# Mutating a nanobody against a Kingella acetyltransferase

Our target is the [ribosomal protein bS18]-alanine N-acetyltransferase of Kingella.

Target sequence: MIQIRELLPEETAQLAQLEAKNHPSPWSEAHFKAACTSSHDTVWLLQVHQEWAAWMVWQHVCGEIELHLITTAAEHRRQGLAGRLLQALEKAACTLNAQRILLEVRASNTAAQQLYHKHGFVQIATRKNYYGGTEDAWIMEKLC

The site lies mostly on strands, which supply target residues R100, V122, Q123, I124, A125, T126, W138, E141 and L143. A helix adds H117 and K118, and a loop adds F121.

The binder is a nanobody of 112 residues, with three variable loops, CDR1 to CDR3, on a supporting framework.

Starting sequence: EVQLVESGGGLVQAGGSLRLSCVASGIISDDYAMAWYRQPPGNERDWVATINLERTYYADSVKGRFTVSRDNAKNTLYLQMNSLEPEDTATYYCWDYSNKIWGQGTLVTVSS

Numbering runs sequentially along each chain and follows no antibody scheme. Every structure and outcome here is computed, and none is an experimental measurement. Each trial makes one mutation in the baseline, meaning the best design so far.

## Trial 1

Q: Binder Y57, in CDR2, rests against target I124 and E141 and hydrogen-bonds to E141. How does Y57→F alter recognition of the target?

A: Predicted recognition worsens sharply, and the variant cannot be placed reliably on the target. Phenylalanine keeps the ring and lacks only the hydroxyl, which suggests that the bond to E141 matters. We keep Y57.

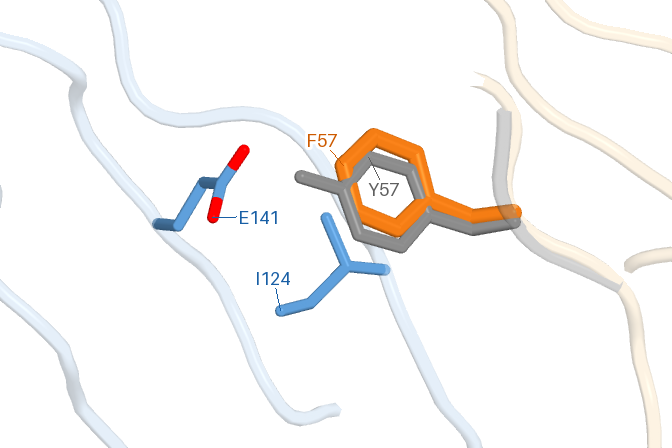
Y57→F laid onto the baseline pose near target I124 and E141, with the old side chain gray, the new one orange and target residues blue. The close-ups each come from a single predicted structure, whose polar contacts are dashed; only those that persist from model to model count as bonds in the text.

## Trial 2

Q: Binder L53, in CDR2, only grazes target L143. Is the nanobody a worse binder than the baseline after L53→Y?

A: Yes, it is predicted to bind worse, with no dependable binding geometry. The larger ring may be hard to accommodate, although such a faint original contact explains little. L53 stays.

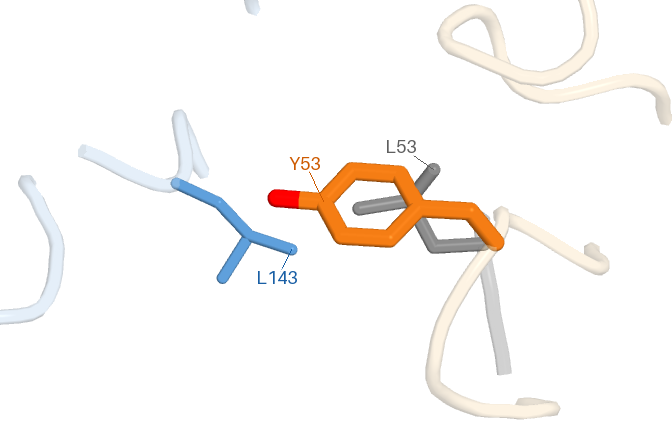
L53→Y overlaid on the baseline pose, beside target L143.

## Trial 3

Q: Binder R55, in CDR2, lies against target L143 and close to target R100, another positive charge. Does R55→L help, hurt or do neither?

A: It hurts predicted binding badly, and no convincing complex emerges. Leucine removes a possible repulsion and could suit L143, so arginine probably offers something worth more, perhaps attraction to the target's nearby E141. We retain R55.

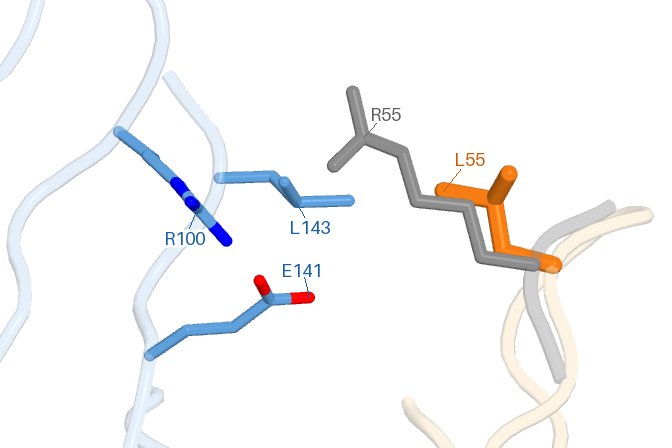
R55→L placed on the baseline pose, with target R100, E141 and L143.

## Trial 4

Q: Binder Y57 touches target I124 and bonds to the acidic E141. If we make Y57→R, do we lose affinity?

A: Yes, predicted affinity falls steeply, and the binder's placement is uncertain. Arginine could in principle pair with E141, but a flexible, charged chain seems a poor substitute for a rigid ring holding a hydroxyl in position. The baseline stands.

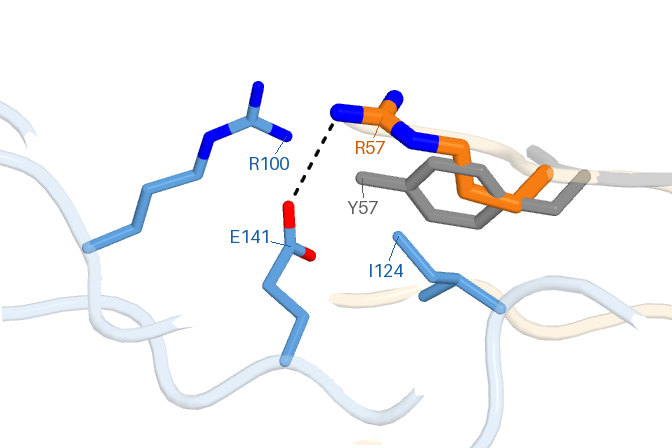
Y57→R with target R100, I124 and E141.

## Trial 5

Q: Binder T50, in CDR2, hydrogen-bonds to the backbone of target Q123. What would you expect T50→Y to do to binding strength, if anything?

A: Probably weaken it greatly, according to the prediction, which yields no trustworthy arrangement. A side chain as short as threonine must sit close to the strand it bonds to, so tyrosine likely breaks the bond and crowds the interface. We keep T50.

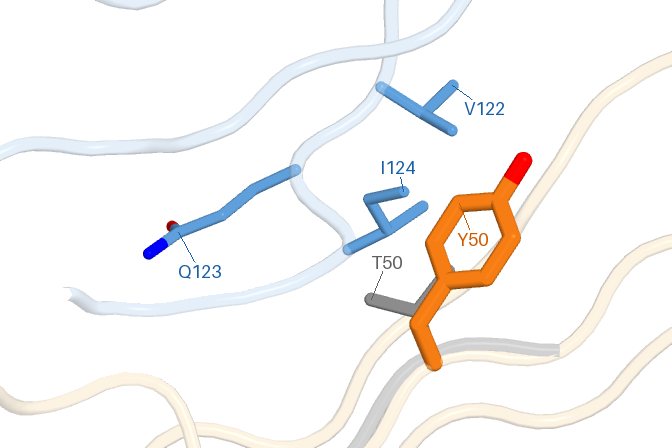
T50→Y laid onto the baseline pose, alongside target V122, Q123 and I124.

## Trial 6

Q: Binder Y97, in CDR3, contacts target H117 and V122 and hydrogen-bonds to the backbone of Q123. What is the net effect of Y97→F?

A: A net loss in predicted binding, with no well-defined complex to inspect. Because the ring survives, the likely cost is the hydroxyl and its bond to the target backbone. Y97 stays.

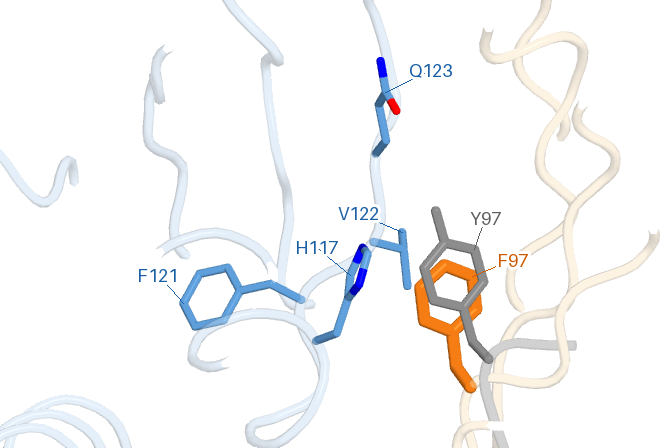
Y97→F with target H117, F121, V122 and Q123.

## Trial 7

Q: Return to binder Y57, which meets target I124 and E141. How does Y57→K change the way the binder recognises the target?

A: Modelled recognition becomes far worse, and no reliable pose is found. Lysine's charge complements E141, but it apparently cannot replace tyrosine's flat packing surface and hydrogen-bond geometry. We keep the tyrosine.

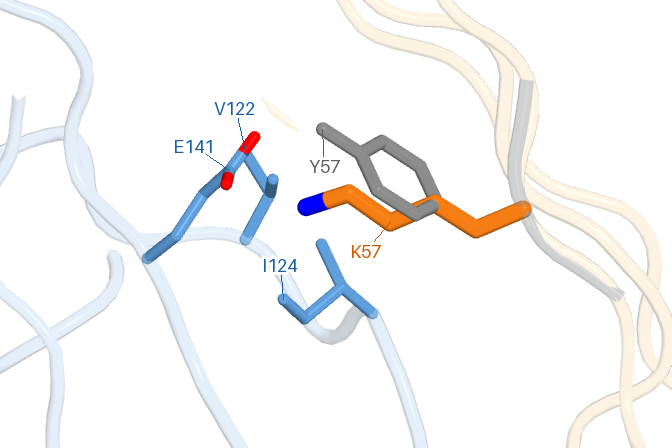
Y57→K overlaid on the baseline pose, near target V122, I124 and E141.

## Trial 8

Q: Binder N52, in CDR2, sits against target V122. Does N52→V give a worse binder than the baseline?

A: Yes, it is predicted to bind far worse, and its position on the target is unresolved. Valine looks a natural partner for V122, but it branches near the backbone and its side chain cannot hydrogen-bond. Asparagine's amide may support the loop or suit the target's nearby E141. N52 remains.

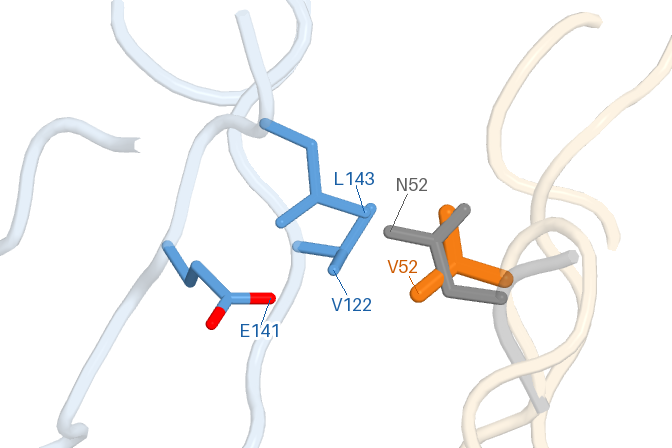
N52→V with target V122, E141 and L143.

## Trial 9

Q: Binder A33, in CDR1, also touches target V122. How would you rate A33→Y: helpful, harmful or neutral?

A: Very harmful to predicted binding, leaving no credible docked arrangement. A space that suits alanine's methyl group probably has no room for an aromatic ring. We keep A33.

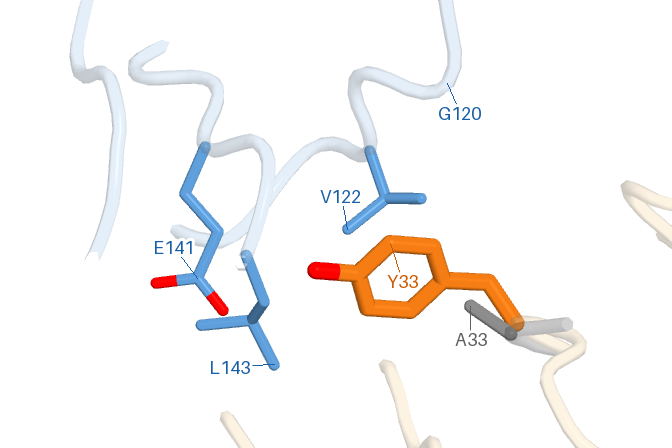
A33→Y placed on the baseline pose, among target G120, V122, E141 and L143.

## Trial 10

Q: Binder E54, in CDR2, makes no consistent contact with the target. If we make E54→D, do we lose affinity?

A: No, we gain a great deal of predicted affinity. D54 has no consistent target contact either, so direct contacts do not explain the result. Aspartate keeps the negative charge on a chain one carbon shorter, which might favor a loop shape that presents its neighbours better. E54→D joins the baseline.

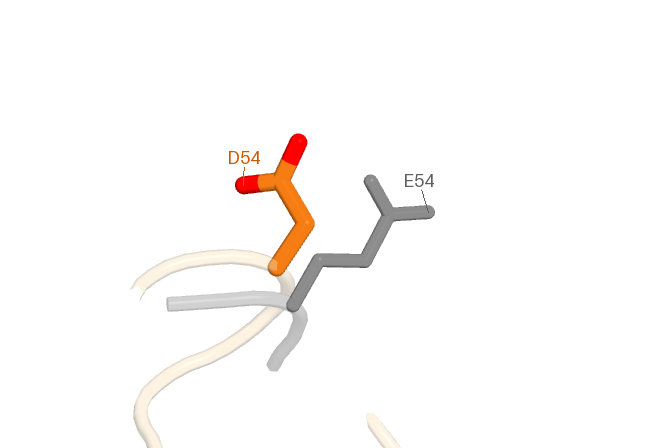
E54→D, with no target residue close enough to be drawn.

## Trial 11

Q: Binder K100, in CDR3, brushes target H117 and K118. What, if anything, would you expect K100→L to do to the strength of binding?

A: Probably strengthen it, as the prediction improves. L100 settles against H117. Leucine plausibly gives that ring a better nonpolar partner while removing a positive charge from beside K118.

K100→L is carried forward with E54→D. In this baseline, binder N52 hydrogen-bonds to target E141, binder R55 forms a salt bridge with it, and both join binder L53 against target L143. We cannot assign these shifts to either mutation alone.

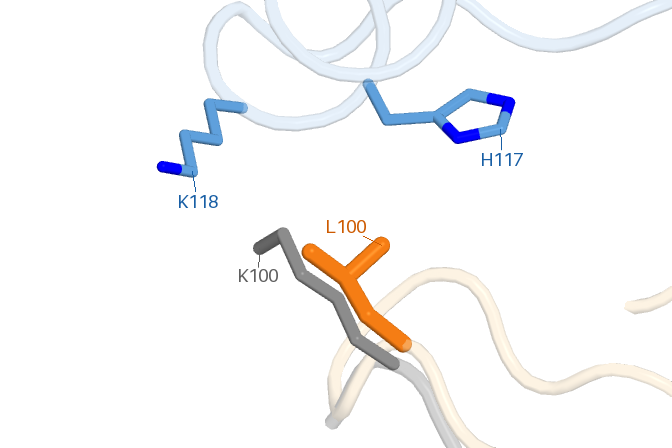
K100→L beside target H117 and K118.

## Trial 12

Q: In the updated baseline, binder Y57 still lies against target I124 and bonds to E141. What is the net effect on binding of Y57→Q?

A: A large net loss is predicted, and the variant has no clear placement. Glutamine can donate a hydrogen bond but lacks tyrosine's reach and ring, so a donor alone seems insufficient. Y57 stays.

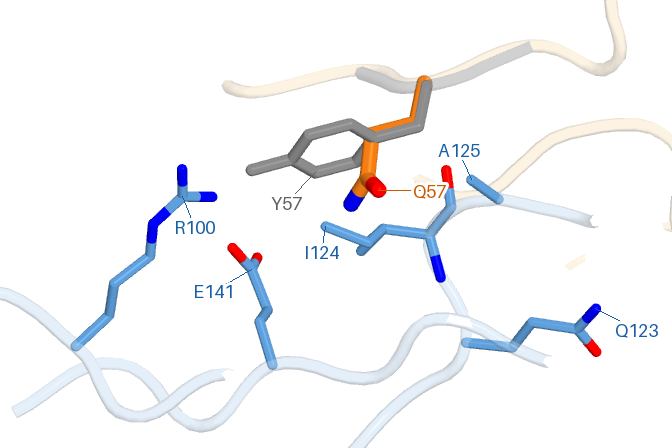
Y57→Q laid onto the baseline pose, with target R100, Q123, I124, A125 and E141.

## Trial 13

Q: Binder Y97 spans target H117 and V122 and bonds to the Q123 backbone. How does Y97→K alter recognition?

A: Predicted recognition worsens greatly. K97 still touches V122, but gives up H117 and Q123 to contact target G120 and bond to its backbone. Elsewhere, binder Y37 gains contact with target W138 and binder W95 with target H117 and V122, while binder A33 loses V122. The added contacts apparently cannot repay the loss of tyrosine's packing and bond, and partly burying a charge may add to the cost. We keep Y97.

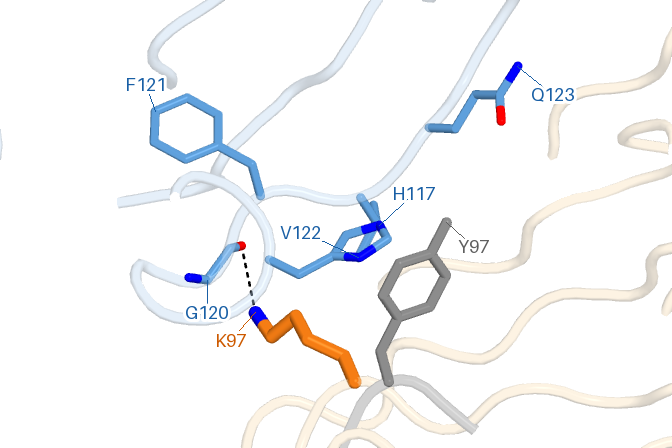
Y97→K with target H117, G120, F121, V122 and Q123.

## Trial 14

Q: Binder Y57 contacts target I124 and E141, in a baseline that now carries D54 and L100. Is the Y57→R variant a worse binder than this baseline?

A: Yes, far worse by prediction. R57 keeps contact with I124 but makes no bond to E141, and it lies near the positive target R100. Binder N52 also loses its bond to E141, and both N52 and L53 come away from target L143. Charge repulsion and a loosened CDR2 are the likely causes. The baseline is unchanged.

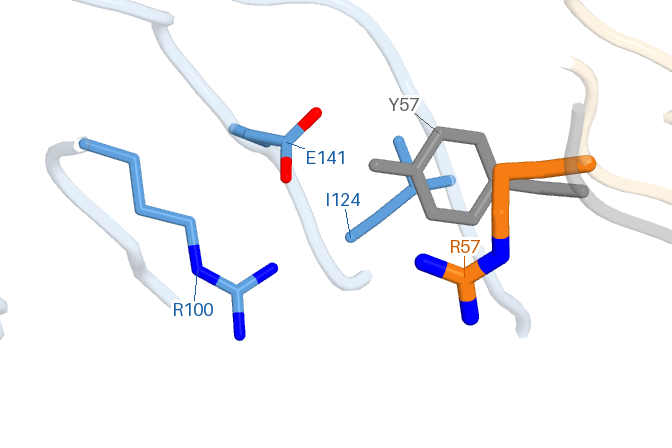
Y57→R near target R100, I124 and E141.

## Trial 15

Q: Binder Y57 offers its ring to target I124 and its hydroxyl to E141. On the current baseline, is Y57→F helpful, harmful or neutral?

A: Harmful to predicted binding, although the drop is smaller than in trial 1. F57 stays against I124 but loses E141. Binder N52 again loses target E141 and L143, and binder L53 loses L143, while binder Y37 and W95 pick up target W138 and H117 respectively. The ring seems to do part of the job, with the hydroxyl helping to seat the rest of CDR2. We retain Y57.

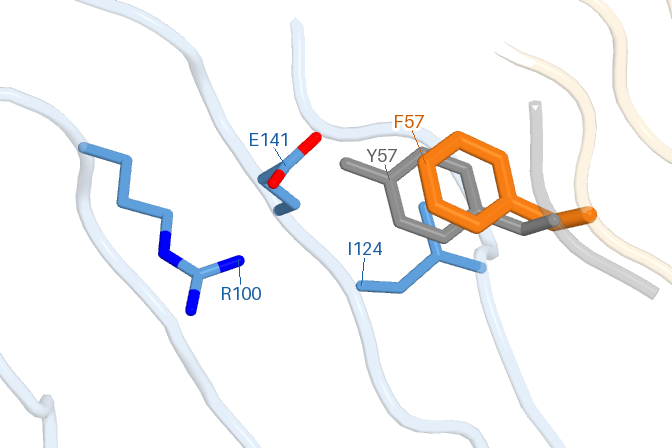
Y57→F with target R100, I124 and E141.

## Trial 16

Q: Binder Y97 touches target H117 and V122 and bonds to the backbone of Q123. If we make Y97→I, do we lose affinity?

A: Yes, computed affinity falls. I97 keeps H117 but loses V122 and the backbone bond. New contacts from binder T50, W95 and L100 to target V122, H117 and K118, respectively, do not make up the difference. Isoleucine and phenylalanine each cost less against their baselines than lysine does, suggesting that nonpolar bulk fills part of tyrosine's role. Y97 remains.

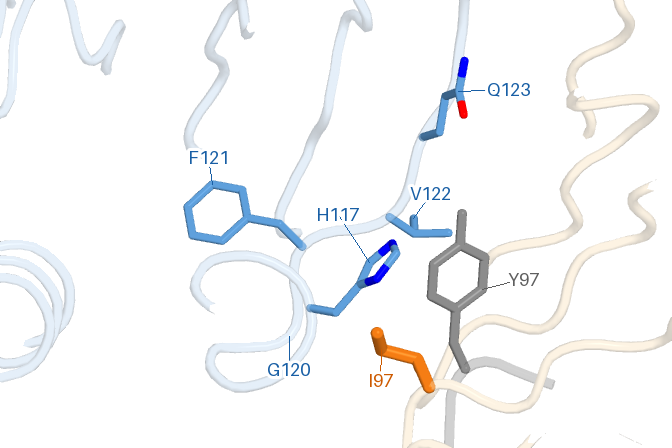
Y97→I among target H117, G120, F121, V122 and Q123.

## Trial 17

Q: Binder Y57 presents a neutral side chain to target I124 and E141. What would you expect Y57→E to do to binding strength?

A: Probably weaken it severely, going by the prediction, which gives no settled complex. Glutamate removes the ring and would put a negative charge near E141, likely trading a hydrogen bond for repulsion. We keep Y57.

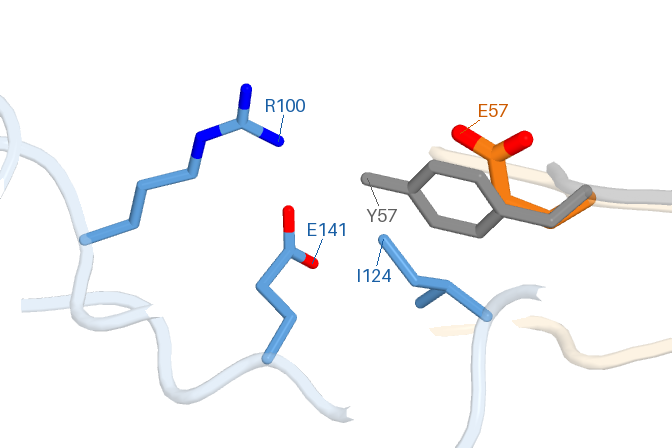
Y57→E beside target R100, I124 and E141.

## Trial 18

Q: Binder R55 forms a salt bridge with target E141, leans on L143 and lies near target R100. What is the net effect of reversing its charge with R55→E?

A: A large net loss in predicted binding, with no dependable pose. Glutamate might attract R100, but it forfeits the salt bridge and could repel E141. Taken with R55→L, this suggests that complementing E141 matters more here than avoiding R100. R55 stays.

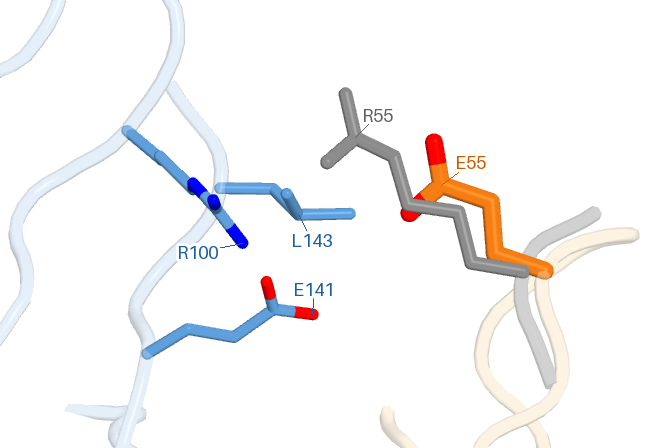
R55→E overlaid on the baseline pose, with target R100, E141 and L143.

## What the target wants from a binder

The best design carries E54→D and K100→L. It is predicted to bind far better than the starting nanobody, and its interface is modelled with moderate confidence.

Final sequence: EVQLVESGGGLVQAGGSLRLSCVASGIISDDYAMAWYRQPPGNERDWVATINLDRTYYADSVKGRFTVSRDNAKNTLYLQMNSLEPEDTATYYCWDYSNLIWGQGTLVTVSS

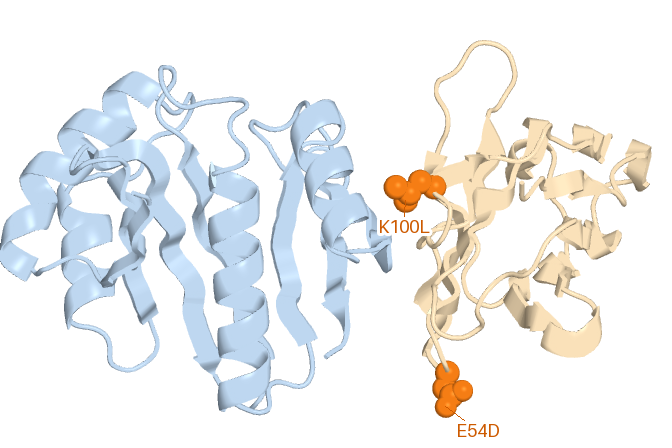
The final complex, with the target pale blue, the binder pale orange and the side chains from E54→D and K100→L as orange spheres.

The predictions favor a binder that holds the target strand around Q123 with well-placed hydrogen bonds. Binder T50 and Y97 both bond to its backbone, so position 50 appears to need a small polar side chain and position 97 a ring bearing a hydroxyl. Position 33, against target V122, does better small. In the binder's framework, Y37 bonds to target Q123 and W47 covers Q123 to A125, although neither is tested by mutation.

Around target E141 and L143, the predictions favor a cluster of CDR2 donors: an amide at 52, arginine at 55 and tyrosine at 57, with leucine at 53 adding nonpolar contact. They also prefer aspartate to glutamate at binder position 54, for reasons the contacts leave open, and leucine to lysine at binder position 100, beside target H117.

The changes to avoid, on these predictions, are bulky rings at binder positions 33, 50 and 53, valine at 52, removal or reversal of the charge at 55, either charge at 57, lysine at 97, and loss of the tyrosine hydroxyl at 57 or 97.